The starting design was an antibody Fv bound, in the model, to VacJ from Marinilabiliales.

The target sequence: MLNTINRDALIIIPKQPLLDWVNYIYPEAPVTMESLGKHDHGNVYLIPETDHPDDALNYLRKNMELYFETELFDWCTDDKLWPKPLTWELFERWFDYSIQSVVVDMAKGPIMKDEY

The starting heavy chain (HC) and light chain (LC): VH: EVQLVESGGGLVQPGGSLRLSCAASGFTLKNYHIHWVRQAPGKGLEWVAYILSRTGVTSYADSVKGRFTISADTSKNTAYLQMNSLRAEDTAVYYCARNLITPQGGRPRYHAFDFAYWGQGTLVTVSS VL: DIQMTQSPSSLSASVGDRVTITCRASQSISNSLAWYQQKPGKAPKLLIYSASTLQSGVPSRFSGSRSGTDFTLTISSLQPEDFATYYCQQAYKTPTTFGQGTKVEIK

Backbone model:
């Protein structure tokens, strides 16, 4: 039995240009696509459910700067070191992404939201 | 062993100048944020400036902009704070500090404003 | 600029007491909050970063928590070496700013 939720899953995964930037910022701890690991190399964002795949992509494009900044902050907290401007074209070069419309909660109990 | 050693503090008249040094050992200074943080006698901590010398990026507190200049000589693994037009309110112990990098699974994180290592401080007194 | 309001400014406690220090940010700083300990004549020492993560070598009796813009440092059982001044700091953006400090004194 499927227990779907009223969310889409946005998955954002670094590409080589993002890693090149990270390795420029702190060269003493180099990161490679291989070192990211096979099973935990990207972030998953629960976003509002949409009726059509085009609507999900439009949501991401409209909110791209928020997700780009969230990703950059995860790697480096000094925003003076971030690329500028944050454009859709740059986002697509630095990240792979996918949006999944069927999200099934297989766990018992409610989803808990903790402050991060 | 990461170490930071400040020097160059002393007594100076208002309007005068001093240059503080922060000698680093146990790490390559140019690859990290180096901060100056000061503490007036009996008072709290106040951030002054940072430099990331490999990129040339700097930032200054408003209270020191135009009067203080942070710099580095990477060949000497040393950062500097040139303090000009000194005022009585600049009287403080001046610390240099280095930021934090943490491993996060397969994702290291560069914490630019978390001060993981500190020097012992050098006292600057601005008095007539 | 982000103001950090720390309270209390001082407290007296006995060895073994549970001690709680609070810090409030004037705007959202996410979890980018650090806690420092400073003993007289010494540089500050980083205890906690990212609101709740203990720095290496810090005893587990120290803990941090966040609720919105309110942050708490807790010492679960105060030890003699814990008598010091404690500072919070927003590590979110420049100018990075500190609370005014909390002096923890022996009762």
């Amino acid at each position: 039995m499927l227990n779907t939720i009223n969310r889409d899953a946005l998955i954002i995964i670094p590409k080589q240009p993002l890693l090149d930037w990270v390795n420029y910022i702190y060269p003493e701890a180099p990161v490679t696509m291989e070192s990211l690991g096979k099973h935990d190399h990207g972030n998953v964002y629960l976003i509002p459910e949409t009726d059509h795949p085009d609507d999900a992509l439009n949501y991401l494009r409209k909110n791209m700067e928020l997700y780009f900044e969230t990703e950059l902050f995860d790697w480096c907290t000094d925003d003076k070191l971030w690329p500028k401007p944050l454009t859709w074209e740059l986002f697509e070069r630095w990240f792979d992404y996918s949006i999944q419309s069927v999200v099934v909660d297989m766990a018992k109990g409610p989803i808990m939201k903790d402050e991060y | 062993e990461v170490q930071l050693v400040e020097s160059g503090g002393g007594l100076v008249q208002p309007g005068g100048s001093l240059r503080l040094s922060c000698a680093a050992s146990g790490f390559t200074l140019k690859n990290y944020h180096i901060h100056w943080v000061r503490q007036a006698p009996g008072k709290g901590l106040e951030w002054v400036a940072y430099i990331l010398s490999r990129t040339g990026v700097t930032s200054y507190a408003d209270s020191v902009k135009g009067r203080f200049t942070i710099s580095a000589d990477t060949s000497k693994n040393t950062a500097y704070l040139q303090m000009n037009s000194l005022r009585a309110e600049d009287t403080a112990v001046y610390y240099c500090a280095r930021n934090l990098i943490t491993p996060q699974g397969g994702r290291p994180r560069y914490h630019a404003f978390d001060f993981a290592y500190w020097g012992q401080g050098t006292l600057v007194t601005v008095s007539s | 600029d982000i103001q950090m309001t720390q309270s209390p400014s001082s407290l007296s406690a006995s060895v073994g007491d549970r001690v709680t220090i609070t810090c409030r940010a004037s705007q959202s700083i996410s979890n980018s909050l650090a806690w420092y300990q400073q003993k007289p004549g010494k540089a500050p020492k980083l205890l906690i970063y990212s609101a709740s993560t203990l720095q290496s070598g810090v005893p587990s009796r120290f803990s941090g928590s966040r609720s919105g813009t309110d942050f708490t440092l807790t010492i679960s059982s105060l030890q003699p070496e814990d008598f010091a001044t404690y500072y919070c700091q927003q590590a979110y953006k420049t100018p990075t700013t500190f609370g005014q400090g909390t002096k923890v004194e022996i009762k």

Numbering runs sequentially along each chain, and antibody residues carry HC or LC. All structures and binding changes here came from computational prediction, and none was observed in an experiment.

The HC made most of the contacts. Its long CDR-H3 lay along the target from Phe73 to Asp78 and reached across to Ile25 and Tyr26. CDR-H1 met the target's Pro27, Glu28 and Asp78, while CDR-H2 spanned the region from Tyr24 to Lys80 and Leu81. The LC touched the target's Phe73 and its C-terminal Glu115 and Tyr116. Each step tested a mutation on the incumbent, the best design up to that point.

We begin in CDR-H2 with HC R54G. The arginine had hydrogen-bonded to the target's backbone at Tyr24 and Ile25 and rested against Pro27. The result was a predicted loss. Glycine made no lasting contact, and HC Pro108 also let go of the target's Tyr26. New contacts formed elsewhere, but apparently could not replace a long side chain able to donate hydrogen bonds to the backbone.

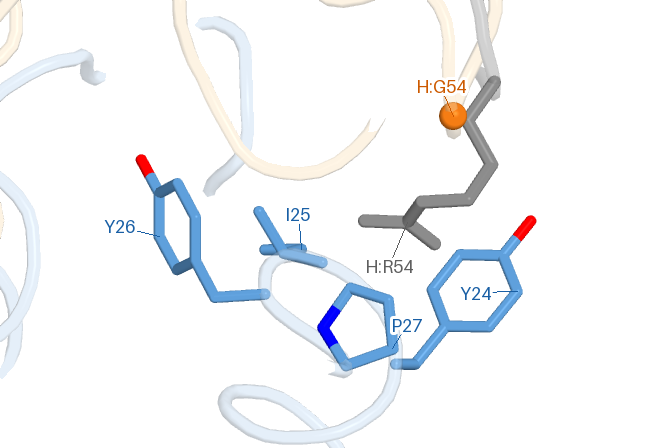
HC R54G beside the target's Tyr24 to Pro27, with the old side chain in gray, the new one in orange and target residues in blue. Throughout, dashed lines are the polar contacts of just the one model drawn; the text follows the consensus of the predictions, so the two can differ.

The second step, HC F113L, replaced a CDR-H3 phenylalanine that lay against the target's Asp78. Its predicted effect was strongly negative. Leucine only grazed the target's Thr77, and hydrogen bonds to Ile25, Tyr26 and Lys80 disappeared elsewhere. Changes so widespread suggest that the ring helped position the antibody's loops as well as covering Asp78.

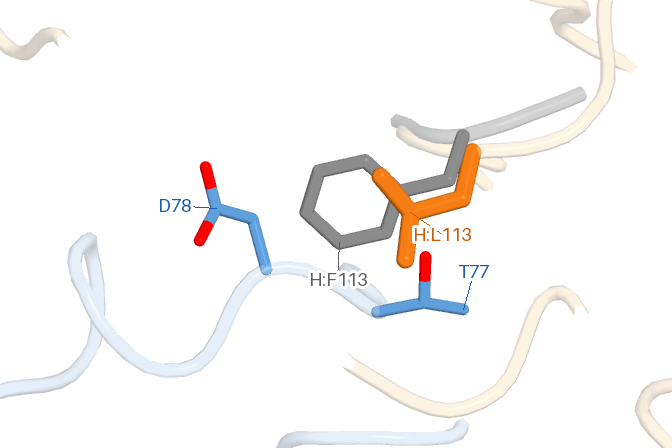
HC F113L with the target's Thr77 and Asp78.

HC Y50F removed the hydroxyl from a CDR-H2 tyrosine that hydrogen-bonded to the same Asp78. This variant was expected to be a weaker binder. Phenylalanine made only glancing contact with the target's Asp78 and Lys80, and the backbone of HC Thr58 lost its bond to Lys80. Since the ring was retained, the likely cause was the missing donor for the carboxylate.

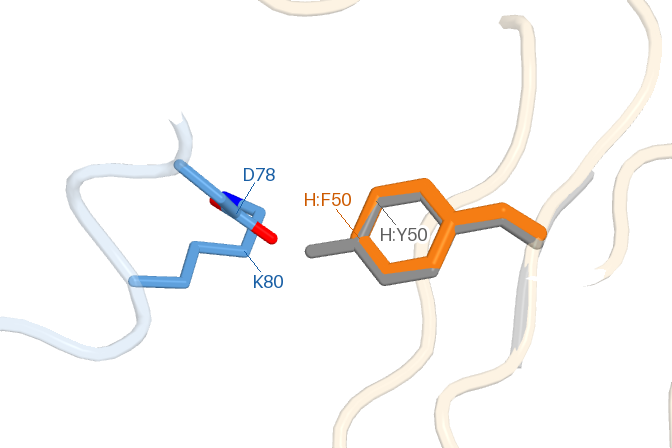
HC Y50F with the target's Asp78 and Lys80.

HC Y50H exchanged that tyrosine, and its bond to Asp78, for a smaller polar ring. A predicted loss followed. Histidine scarcely reached the target's Asp78, and the bond between HC Thr58 and Lys80 went again. Histidine can donate a hydrogen bond, but here it was probably too short to do so.

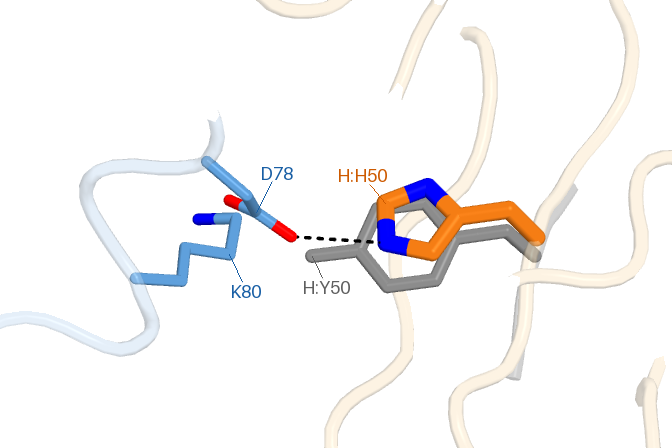
HC Y50H near the target's Asp78 and Lys80.

Back in CDR-H3, HC I101Q altered an isoleucine that sat against the target's Tyr26. The predicted effect was negative. Glutamine kept that contact, although HC Arg54 lost its bond to the backbone of Ile25. A flexible, polar side chain may simply have been a poorer partner for the aromatic ring than a branched hydrocarbon.

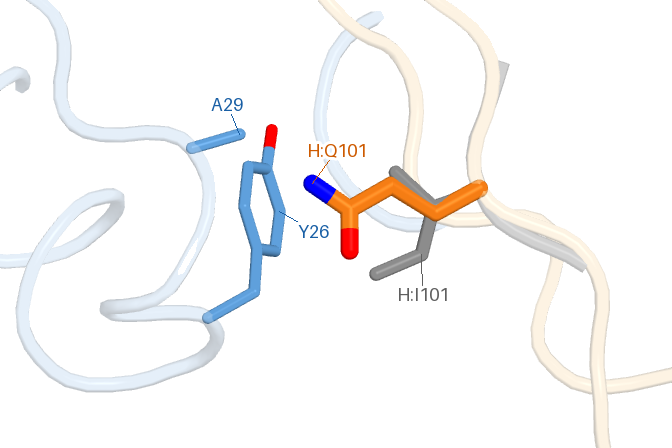
HC I101Q with the target's Tyr26 and Ala29.

Next came HC G105R, at a CDR-H3 glycine with no persistent hold on the target. This brought a predicted gain, and the variant became the incumbent. The arginine formed a salt bridge with the target's Asp40 and hydrogen-bonded to the Asn43 side chain and the backbone of Asp40 and Gly42. HC Tyr32 also engaged Tyr26, while HC Arg107 lost its salt bridge to Glu71 and HC Pro108 its bond to Tyr26. The benefit most plausibly came from reaching an unused, oxygen-rich loop with a positively charged donor.

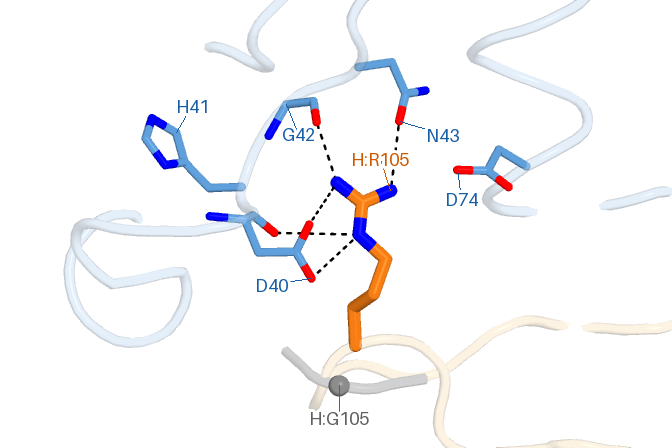
HC G105R with the target's Asp40 to Asn43 and Asp74.

On this background, HC Y32G removed a CDR-H1 tyrosine that touched and hydrogen-bonded to the target's Tyr26 and Glu28. The mutant was expected to be a much weaker binder. Glycine retained only a trace of contact with Tyr26. Losing both the ring and its hydroxyl probably left this edge of the interface poorly covered, and glycine may also have loosened the loop.

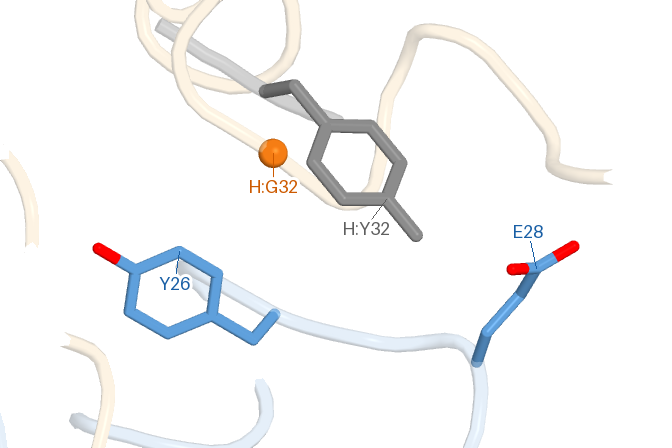
HC Y32G with the target's Tyr26 and Glu28.

HC R105S then replaced the arginine that held the target's Asp40, Gly42 and Asn43. Against the incumbent, it was a predicted loss. Serine found no stable partner, and the surroundings largely returned to their earlier arrangement, with HC Tyr32 leaving Tyr26. HC Arg107 picked up Asn43 and Glu71, evidently without making up the difference. A small, neutral donor seemed to lack the reach and charge this site favored.

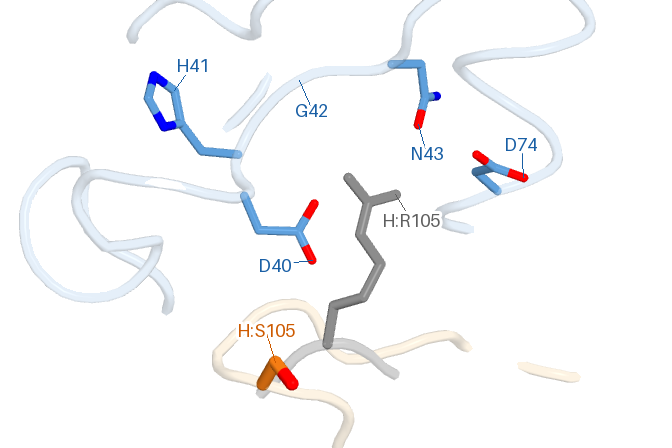
HC R105S with the target's Asp40 to Asn43 and Asp74.

With HC Y32W, the tyrosine bridging the target's Tyr26 and Glu28 became a larger aromatic. The predicted effect was negative. Tryptophan kept the contact and hydrogen bond with Glu28 but lost Tyr26, and HC Arg105 gave up its salt bridge to Asp40. The indole seemed to do part of tyrosine's job, consistent with a smaller penalty than glycine's.

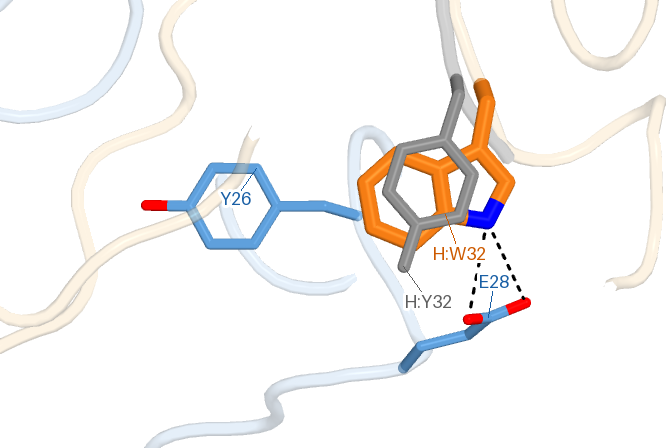
HC Y32W beside the target's Tyr26 and Glu28.

HC Y50F was then tried in the design carrying HC Arg105, again removing the hydroxyl bonded to the target's Asp78. This time the predicted loss was large. Phenylalanine once more only brushed Asp78 and Lys80, and contacts with Glu28 and Leu81 slipped elsewhere. The hydroxyl thus appeared to matter in both backgrounds, though the contacts did not clearly explain the heavier cost here.

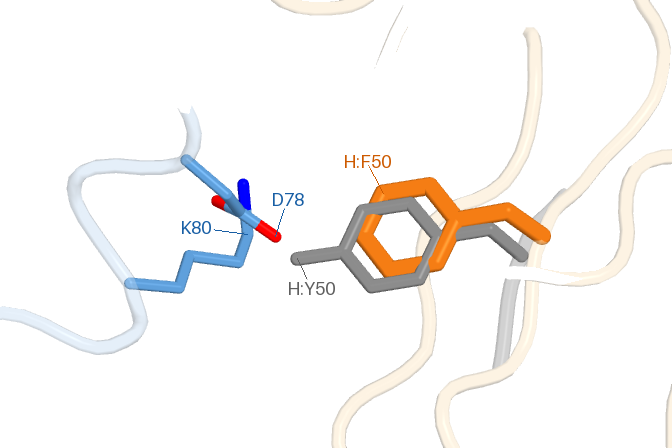
HC Y50F alongside the target's Asp78 and Lys80.

In CDR-H1, HC T28R put a positive charge in place of a threonine that only skimmed the target's Glu28. Its predicted effect was strongly negative. The arginine likewise skimmed Glu28, forming no salt bridge, and no contact was lost elsewhere. The contacts therefore left the penalty unexplained, but a nearby acid was no guarantee that arginine would help.

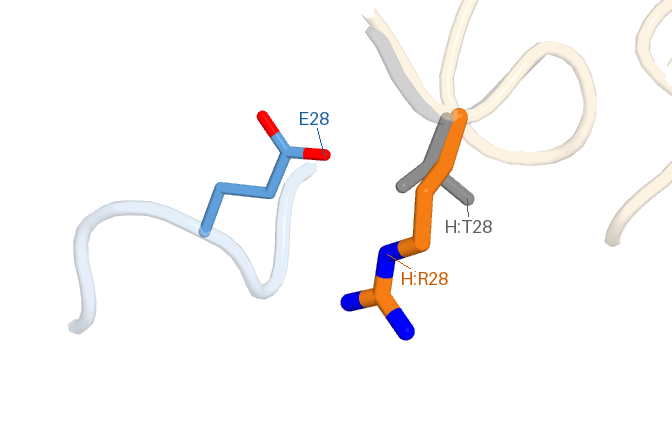
HC T28R with the target's Glu28.

HC R109P changed a CDR-H3 arginine that lay against the target's Asp74 and hydrogen-bonded to the backbone of Phe73 and Asp74. A large predicted loss resulted. Proline touched the target's Trp75 instead, and neighboring HC Pro108 came away from Val31. Proline cannot donate hydrogen bonds, and consecutive prolines may also have constrained the loop unfavorably.

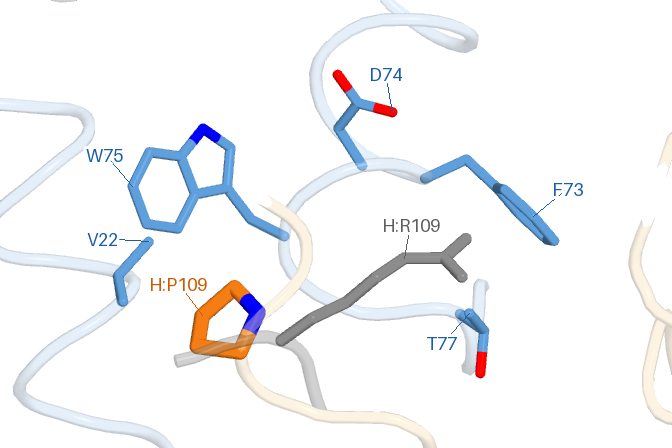
HC R109P among the target's Val22, Phe73, Asp74, Trp75 and Thr77.

One position along was HC Y110I. The tyrosine nestled against the target's Ile25, Tyr26 and Cys76, while its backbone paired with that of Trp75 and Thr77. The isoleucine variant was expected to be a stronger binder and took over as the incumbent. It kept all the same partners, so the contacts alone did not account for the improvement. Perhaps a compact, beta-branched residue fitted this hydrophobic patch better or favored the strand-like backbone pairing.

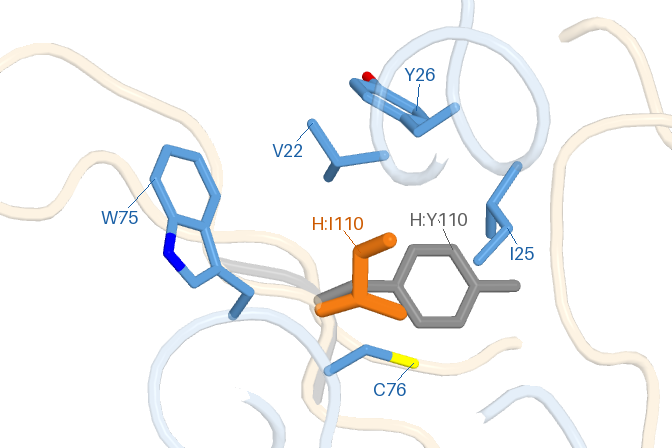
HC Y110I among the target's Val22, Ile25, Tyr26, Trp75 and Cys76.

Now with both HC Arg105 and HC Ile110 in place, HC L52H replaced a CDR-H2 leucine that leaned on the target's Leu81. Predicted binding was essentially unchanged, so leucine stayed. Histidine kept Leu81 and added contact with Ile25, including a hydrogen bond to its backbone. That bond may have only repaid the cost of drawing a polar ring out of water.

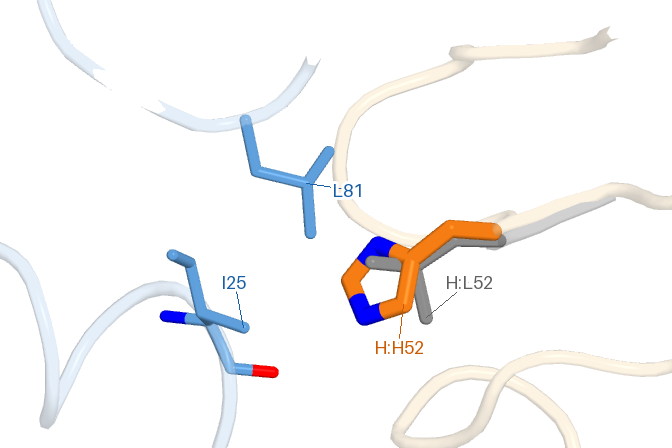
HC L52H with the target's Ile25 and Leu81.

Over in CDR-L1, LC N31R changed an asparagine that rested against the target's Tyr116. The predicted effect was neutral, and the incumbent stood. Arginine touched the same tyrosine without forming a salt bridge to Glu115, so its extra length and charge apparently went unused.

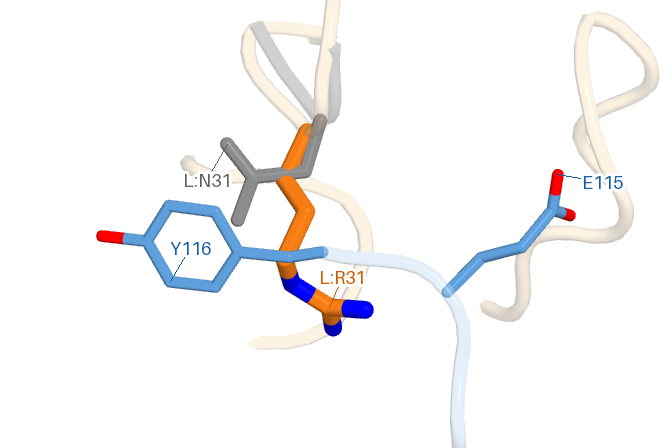
LC N31R with the target's Glu115 and Tyr116.

HC R105I put a hydrophobic residue in place of the arginine, which by now formed salt bridges with the target's Asp40 and Asp74 while still bonding to Gly42 and Asn43. The outcome was a predicted loss. Isoleucine had no sustained contact with the target. Like glycine and serine, it presumably lacked the length and charge to engage this acidic patch.

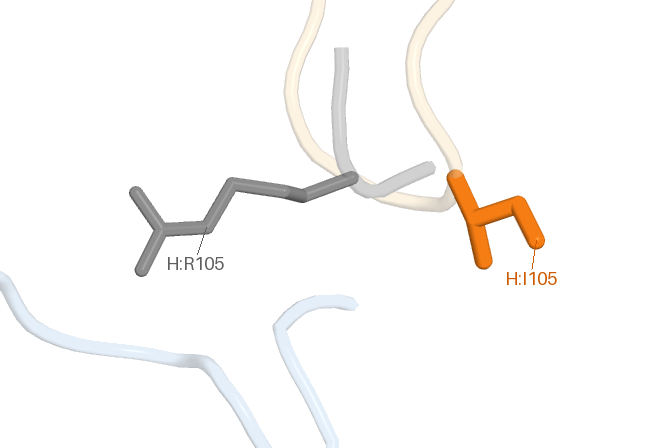
HC R105I, with the previous binder overlaid on the new pose and no target residue near enough to be drawn.

The best design overall carried HC G105R and HC Y110I, both in CDR-H3. Its interface was modelled with confidence, and it showed a large predicted gain over the start.

Its sequence: VH: EVQLVESGGGLVQPGGSLRLSCAASGFTLKNYHIHWVRQAPGKGLEWVAYILSRTGVTSYADSVKGRFTISADTSKNTAYLQMNSLRAEDTAVYYCARNLITPQRGRPRIHAFDFAYWGQGTLVTVSS VL: DIQMTQSPSSLSASVGDRVTITCRASQSISNSLAWYQQKPGKAPKLLIYSASTLQSGVPSRFSGSRSGTDFTLTISSLQPEDFATYYCQQAYKTPTTFGQGTKVEIK

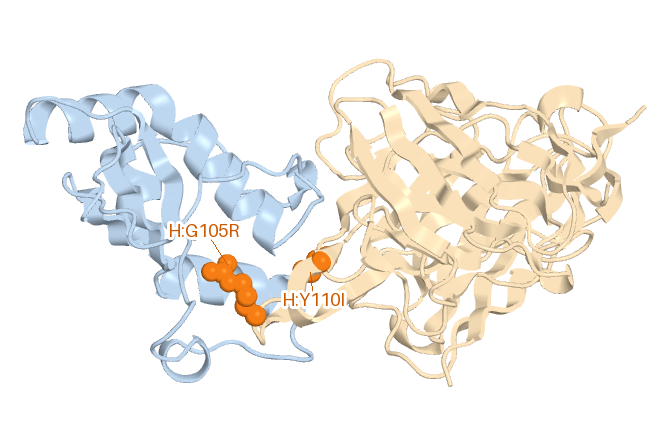
The whole final complex, with the target in pale blue, the antibody in pale orange and the side chains that differ from the start as orange spheres.

So what did this target want? The predictions favored a CDR-H3 that followed the target's backbone from Phe73 to Thr77, with arginine at HC 109 donating hydrogen bonds and isoleucine at HC 110 against Ile25, Tyr26 and Cys76. They favored a long, positive side chain at HC 105 for the patch formed by Asp40, Asn43 and Asp74. Around the target's Asp78, they preferred a tyrosine hydroxyl at HC 50 and an aromatic ring at HC 113. Along the stretch from Tyr24 to Glu28, the favored residues were tyrosine at HC 32, arginine at HC 54 and hydrophobic isoleucine at HC 101. HC 52 and LC 31 each tolerated the one alternative tried.

The predictions argued against cutting contact residues back to glycine, shortening or removing the donor to Asp78, enlarging HC Tyr32 and placing proline at HC 109. They also gave no support to adding positive charge merely because an acid was close, as at HC 28 and LC 31. An added arginine brought a predicted gain only where it actually formed salt bridges and hydrogen bonds with the target.